Q: The target is a bacterial LuxR family transcriptional regulator: MSSNDSPPQQGGRSRRSELKQAYKEKPPPMGVFAVRNLASGKVLVGSSLNLPGALNRIRFELTTGIHRLYPALQEDWARHGADHFSFETLDVLAPPEEPGVDPKEELRVLEALWLERLRPYGEAGYNAAPPG

The starting binder is a nanobody: QVQLQESGGGLVQAGGSLRLSCAASGYSVSSYATAWYRQAPGKEREFVAAILWSGSTNYADSVKGRFTISRDNAKNTVYLQMNSLKPEDTAVYYCAAIVVGSGPAKFYWGQGTQVTVSS

The predicted pose of the binder on its target:
Amino acid sequence: MSSNDSPPQQGGRSRRSELKQAYKEKPPPMGVFAVRNLASGKVLVGSSLNLPGALNRIRFELTTGIHRLYPALQEDWARHGADHFSFETLDVLAPPEEPGVDPKEELRVLEALWLERLRPYGEAGYNAAPPG
Amino acid sequence: QVQLQESGGGLVQAGGSLRLSCAASGYSVSSYATAWYRQAPGKEREFVAAILWSGSTNYADSVKGRFTISRDNAKNTVYLQMNSLKPEDTAVYYCAAIVVGSGPAKFYWGQGTQVTVSS
């Protein structure tokens, strides 16, 4: 889910990749999102290096019946219909200012903060409870 | 071994200010994320603020504009400046270190410091 989307690949810069560089000047936001069942209050929390892409992918998978990562969410979607769910950005992670900082680990921390904040397990949500 | 010690709690009148400190050992506050949580009596622990190792900060909506998280790398300490305090801010405040690896993120918690805001 969140692993499917990333910002445009960071690569070496060349003049023939002007399209790729222009795309990098306006990358999609990265951060933490929620899919919320408005009837039950259950929530799924995830993160992505490409928030719009991740939300589009999850909506597509749920709509076509192929979402496998969170089967309880797929079941509730099929039962209640799309109009009973919201797709929200919970937080945006600003791009790192310093070169060489890997945003993936900070994104995992930001997701962990939201998981602890919302505790979307069991009756409260769709995330698998961490072991132990 | 990660160890965290909160201090700076106490009794304060509504509208007042306090600064909490979280002294860390066994990790560097410049290399890991540190967060503040709070727990009021009869309620579940709730997120207050976090500072990531990049310096990025995050706040609960209920404290935005009133609380500021910061760090002093030389003292290996994270601070929570709490201004315009309200009675509903009364809680035990915990700092936590958040460690990520190959598995789920792990939280290391301090023992907590009591903040009481009188009306």
């Amino acid at each position: 889910m969140s692993s499917n989307d990333s910002p445009p690949q960071q690569g070496g810069r060349s003049r023939r990749s002007e399209l790729k560089q222009a795309y990098k000047e306006k990358p999609p936001p990265m951060g933490v999102f929620a899919v919320r069942n408005l009837a039950s209050g259950k929530v799924l929390v995830g993160s992505s290096l490409n928030l719009p892409g991740a939300l589009n992918r999850i909506r597509f998978e749920l709509t076509t019946g192929i979402h496998r990562l969170y089967p309880a969410l797929q079941e509730d979607w099929a039962r209640h219909g799309a109009d009973h769910f919201s797709f929200e950005t919970l937080d945006v992670l600003a791009p790192p200012e310093e070169p060489g900082v890997d945003p993936k680990e900070e994104l995992r921390v930001l997701e962990a903060l939201w998981l602890e904040r919302l505790r979307p397990y069991g009756e409260a949500g769709y995330n698998a409870a961490p072991p132990g | 071994q990660v160890q965290l010690q909160e201090s700076g709690g106490g009794l304060v009148q509504a509208g007042g200010s306090l600064r909490l400190s979280c002294a860390a050992s066994g990790y560097s506050v410049s290399s890991y994320a540190t967060a503040w949580y709070r727990q009021a009596p009869g309620k579940e622990r709730e997120f207050v603020a976090a500072i990531l190792w990049s310096g990025s900060t995050n706040y609960a909506d209920s404290v935005k504009g009133r609380f500021t998280i910061s760090r002093d790398n030389a003292k290996n300490t994270v601070y929570l400046q709490m201004n315009s305090l309200k009675p509903e801010d009364t809680a035990v405040y915990y700092c936590a270190a958040i460690v990520v690896g190959s598995g789920p993120a792990k939280f290391y918690w301090g023992q907590g410091t009591q903040v009481t805001v009188s009306s």

Where do they meet?

A: Mainly along a target helix, where hydrophobic V109, A112 and L113 lie among charged E105, E106, R108, E116 and R117. Numbering is sequential along each chain, with no antibody scheme. All structures and binding effects here are computed, not measured.

Q: What does N58Q/I98N/F107L do in the first trial?

A: It is predicted to bind far worse. Originally, N58 in CDR2 hydrogen-bonds to target D91 and R117, while I98 and F107 in CDR3 cover the helix's hydrophobic face. The variant cannot be placed reliably, so poorer hydrophobic cover is only a possible cause. The start remains the incumbent, the best design so far.

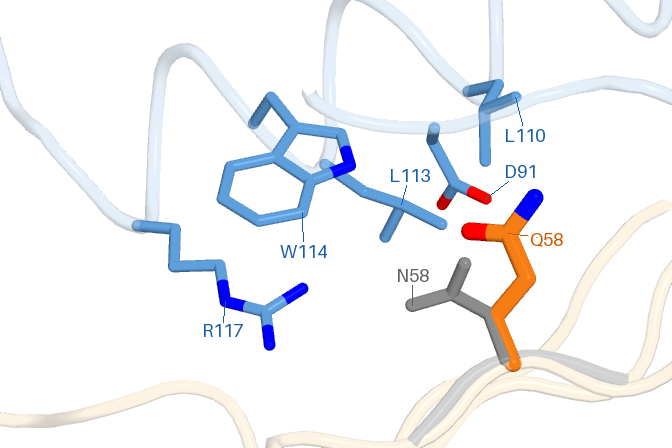
N58Q laid onto the earlier pose near target D91 and R117, with the old side chain gray, the new one orange and target residues blue. Here and below, any dashes link polar atoms that lie close in one sampled model; a bond that most other predictions lack is treated as absent in the text.

Q: And A50D, in CDR2?

A: The predicted effect is positive, and the swap is kept. Aspartate rests against target L113 just as alanine does, which leaves the gain unexplained locally. It may be indirect: binder W53 adds contact with target V101 and a backbone hydrogen bond to E106.

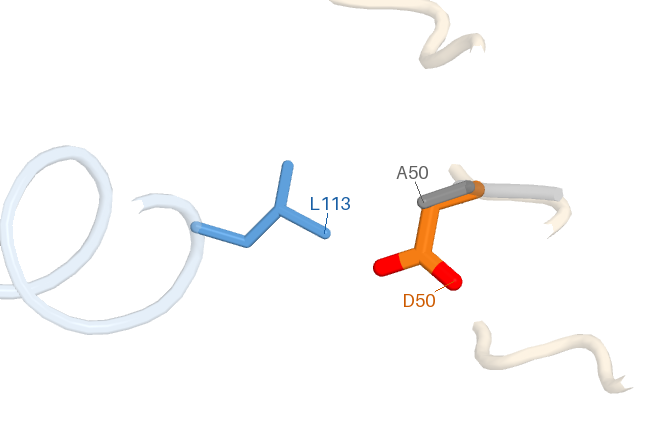
A50D beside target L113.

Q: What about A33L, in CDR1?

A: That is expected to hurt badly, so it is dropped. Alanine sits against target V109, and leucine may be too bulky for the space, though there is no dependable structure to confirm it.

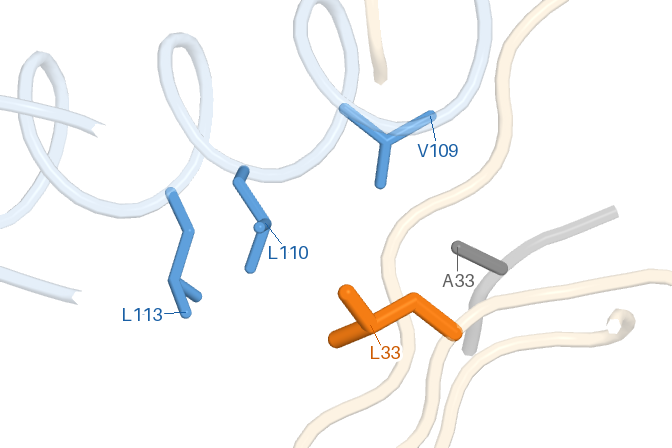
A33L with target V109, L110 and L113.

Q: How does V100L/G101A/G103L fare in CDR3?

A: It is expected to be a much weaker binder than the incumbent. L100 keeps valine's contacts with target E105, R108 and V109, but both glycines' backbone hydrogen bonds to R108 disappear. Glycine permits unusual backbone angles, which this loop may need to reach the arginine.

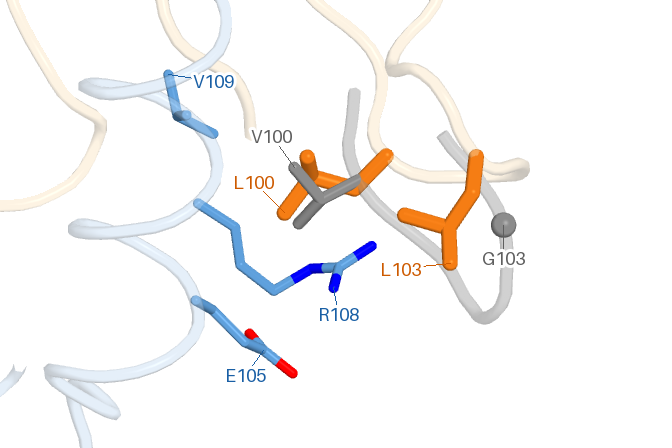
V100L and G103L near target E105, R108 and V109.

Q: And D50L/W53Y/V100E/G101Y?

A: The predicted effect is strongly negative, and the incumbent stays. L50 still meets target L113, while Y53 loses tryptophan's contact with V109. E100 forms a salt bridge with target R108, but the backbone bonds from binder positions 101 and 103 vanish, and I98 and F107 leave target L113. The new charge pair apparently cannot cover those losses.

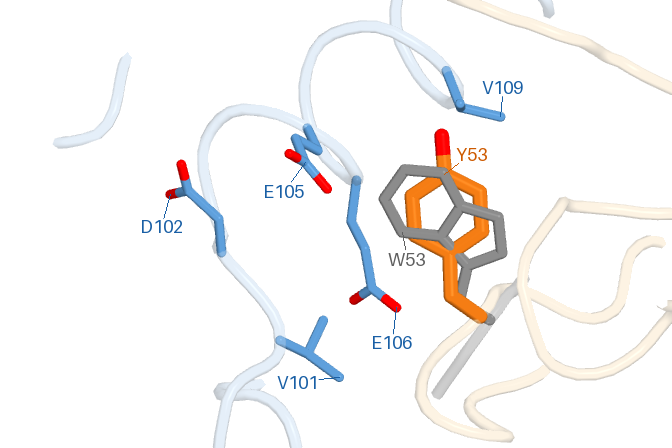
W53Y among target V101, E105, E106 and V109.

Q: What happens with W53T/V100P/S102R?

A: This is predicted to bind better and becomes the incumbent. T53 gives up tryptophan's broad contacts and only grazes target E106, P100 retains target E105 and V109, and R102 has no steady partner. Binder L52 shifts to target L110, and binder A105 reaches V109. With contacts both lost and gained, no single cause stands out.

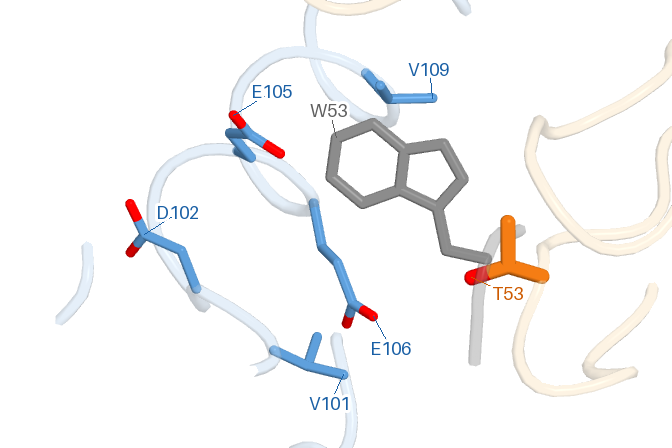
W53T with target V101, E105, E106 and V109.

Q: From there, N58H/I98V/A105S?

A: The set is expected to hurt and is discarded. H58 touches target D91 without asparagine's hydrogen bond, the smaller V98 still meets V109 and L113, and S105 loosens alanine's contact with V109. These changes may outweigh the backbone bonds that CDR2 gains to target E106.

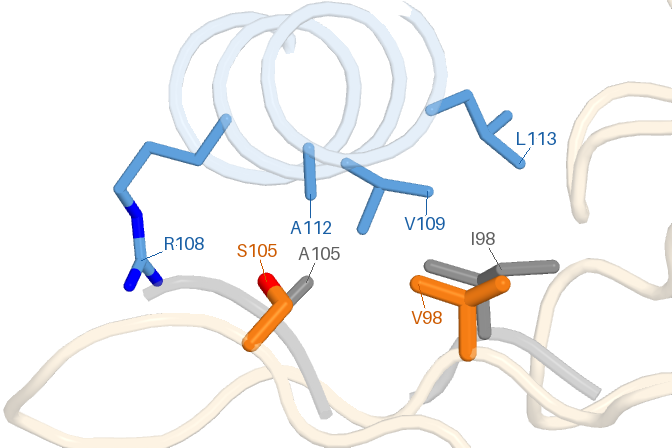
I98V and A105S facing target V109, A112 and L113.

Q: What does L52T do alone?

A: The variant is expected to be a weaker binder. Leucine in CDR2 lies against target L110, whereas the shorter, more polar threonine finds no lasting contact. New hydrogen bonds from binder Y37 and N58 to target R117 do not seem to compensate, and leucine stays.

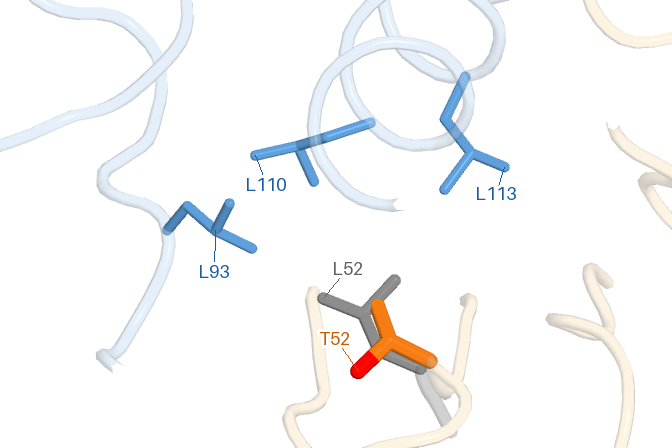
L52T near target L93, L110 and L113.

Q: And T53V?

A: The predicted effect is about neutral, so the incumbent stands. Where threonine only brushes target E106, valine makes a backbone hydrogen bond, as does binder S54. Binder D50 gains a salt bridge to target R13, and L52 trades target L110 for E106. More polar contacts need not improve the prediction.

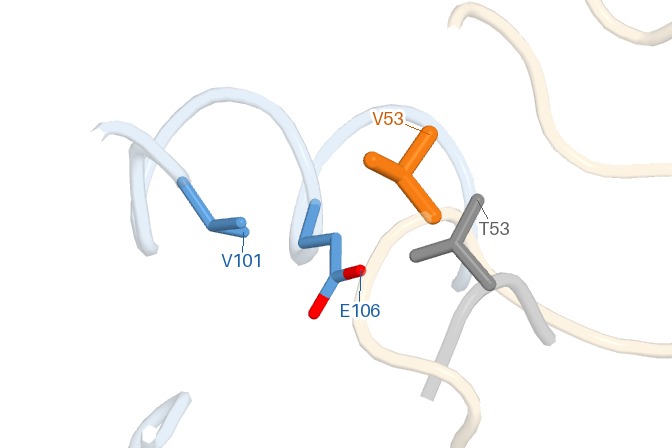
T53V beside target V101 and E106.

Q: What about D50A/T53V/N58F/P100V?

A: It is expected to be a stronger binder, and all four swaps carry forward. F58 replaces a hydrogen bond to target D91 with packing against D91 and L110, a plausible use for an aromatic ring. V100 adds contact with target R108, V53 and S54 bond to E106 through the backbone, and A50 scarcely reaches L113. T53V is neutral alone, but the other swaps' shares cannot be separated.

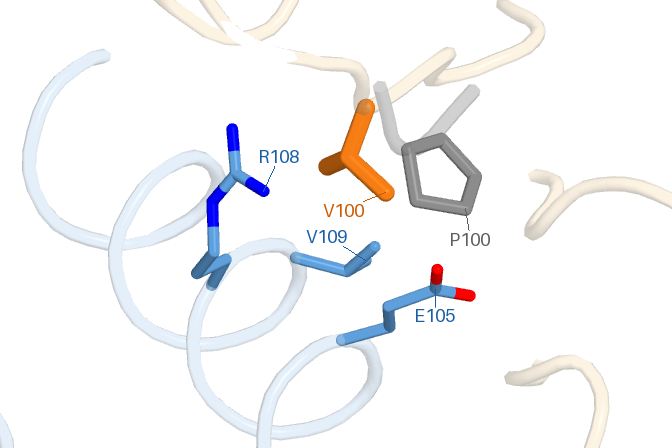
P100V against target E105, R108 and V109.

Q: How does A33S/V53K/S56D/P104L compare?

A: It is predicted to bind far worse and is set aside. In the incumbent, A33 meets target V109 and V53 bonds to E106, while S56 and P104 skim L93 and P131. The variant has no trustworthy placement, so contacts cannot identify the cause.

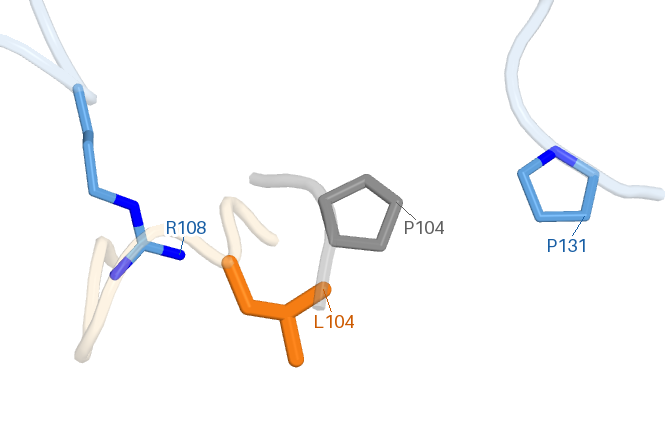
P104L laid onto the earlier pose, near target R108 and P131.

Q: And F58E/V100L/A105S/F107P?

A: These swaps are expected to hurt greatly, and none is kept. The nanobody sits differently: E58 pairs with target R108, L100 moves to L113, W114 and R117, S105 bonds to D91, V92 and A94, and P107 meets E106. Removing both phenylalanines may release the packing that holds the earlier arrangement.

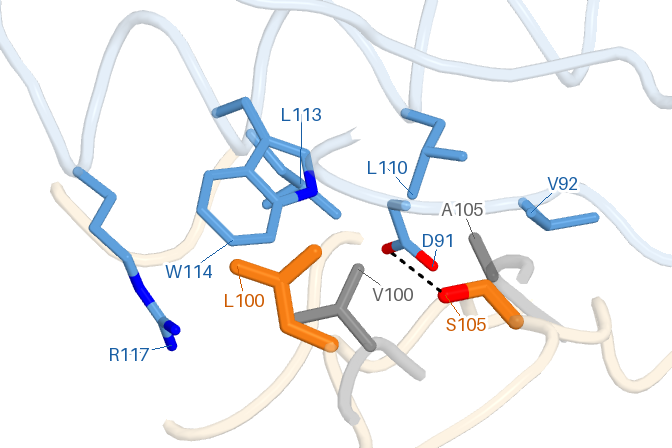
V100L and A105S, with the old binder laid onto the new pose, near target D91, V92, L113 and W114.

Q: What does the F58L/G103R/F107H trial give?

A: The predicted effect is negative, leaving the incumbent in place. L58 only grazes phenylalanine's partners, and H107 loses target L113. R103 puts a positive charge beside target R108, probably repelling it, and both backbone bonds to that arginine go.

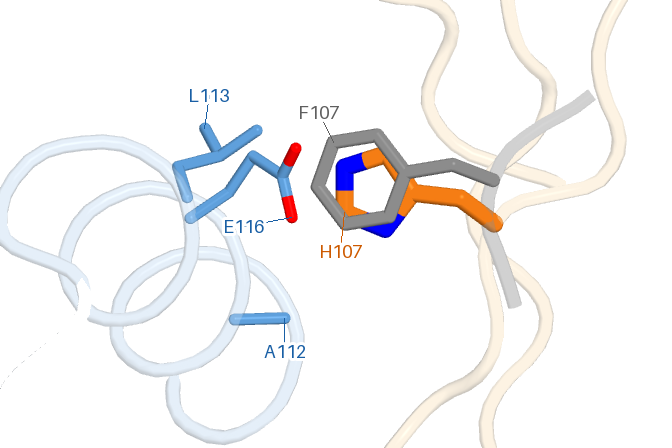
F107H with target A112, L113 and E116.

Q: And R102P, between the CDR3 glycines?

A: It is predicted to bind about as well, and arginine stays. Either residue makes only glancing contact with target R108, suggesting that this side chain matters little.

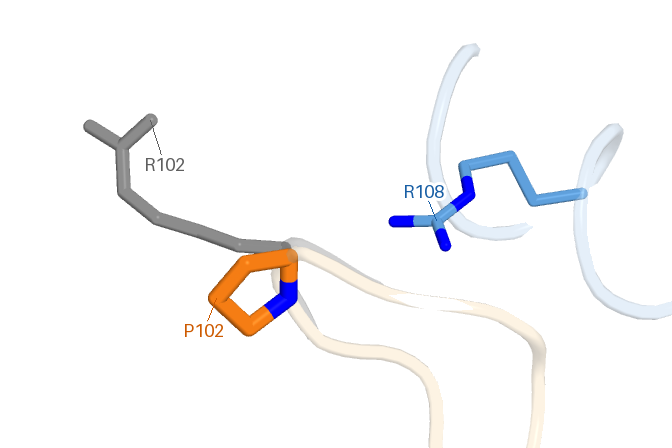
R102P beside target R108.

Q: What about S54F/I98Y/G101S?

A: This is expected to be a far weaker binder than the incumbent. F54 reaches target V101 and keeps the backbone bond to E106, but loses serine's side-chain bond. Y98 trades target L113 for A112, and binder positions 101 and 103 again release R108. Any of these could contribute.

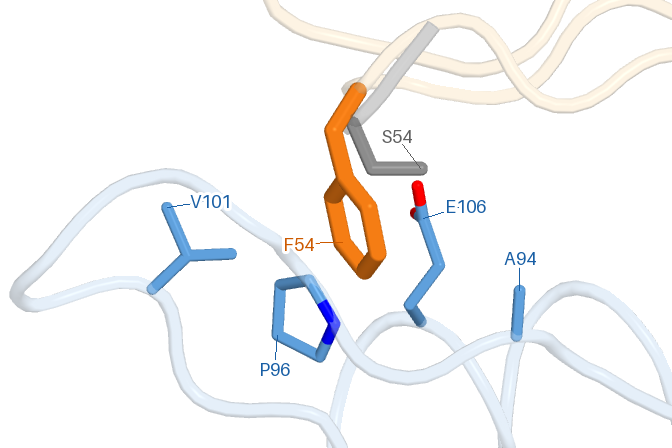
S54F near target P96, V101 and E106.

Q: And S56T/G103N/F107L?

A: It is predicted to bind worse and is not kept. T56, like serine, hardly reaches target L93. The likelier causes are N103, which loses glycine's backbone bond to target R108, and L107, which keeps target E116 but no longer covers A112 and L113.

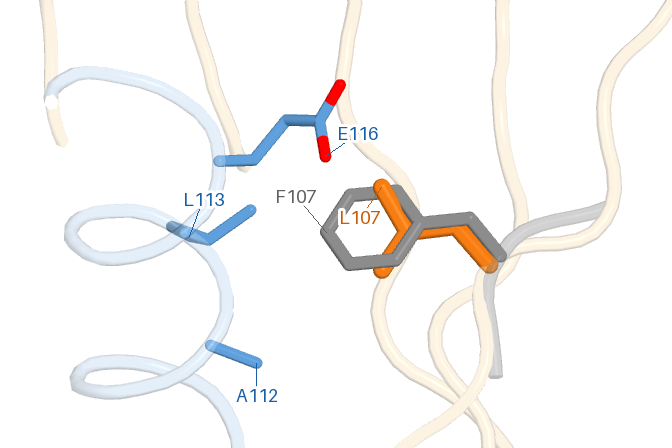
F107L with target A112, L113 and E116.

Q: Which design comes out best overall?

A: The incumbent, which is predicted to bind far better than the start: QVQLQESGGGLVQAGGSLRLSCAASGYSVSSYATAWYRQAPGKEREFVAAILVSGSTFYADSVKGRFTISRDNAKNTVYLQMNSLKPEDTAVYYCAAIVVGRGPAKFYWGQGTQVTVSS

Its net swaps are W53V/N58F/S102R, since positions 50 and 100 return to their original residues.

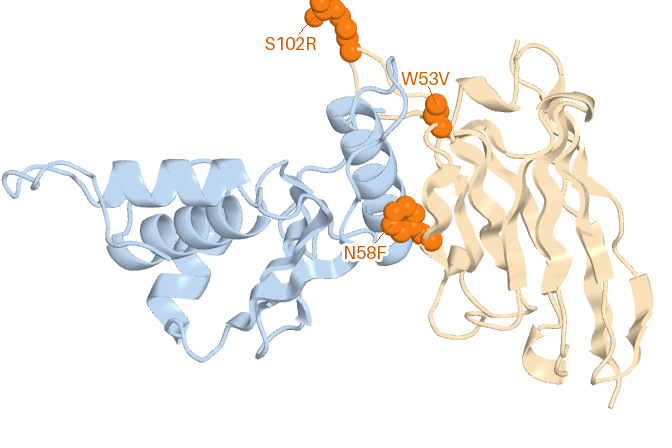
The final complex, with the target pale blue, the binder pale orange and the W53V/N58F/S102R side chains as orange spheres.

Q: What does this target want from a binder?

A: The predictions favor hydrophobic cover along the helix, with hydrogen bonds to its charged edge. Binder A33, L52, I98 and V100 surround target V109, I98 and F107 cover L113, and F58 spans D91 and L110. That suggests a small residue at 33, aliphatic ones at 52, 98 and 100, and phenylalanine at 58 and 107.

At the edge, they favor a compact residue at binder 53 and serine at 54 for target E106, and glycines at 101 and 103 for R108. In the framework, Y37 and W109 meet target E116, F47 meets R117, and E44 pairs with R119. Binder position 102 appears tolerant.

They disfavor enlarging binder A33 or making L52 short and polar, each shown by a single swap. Replacing either CDR3 glycine or the phenylalanines at 58 and 107 also looks best avoided, as does a positive charge at 103 beside target R108, though that evidence comes only from combined swaps.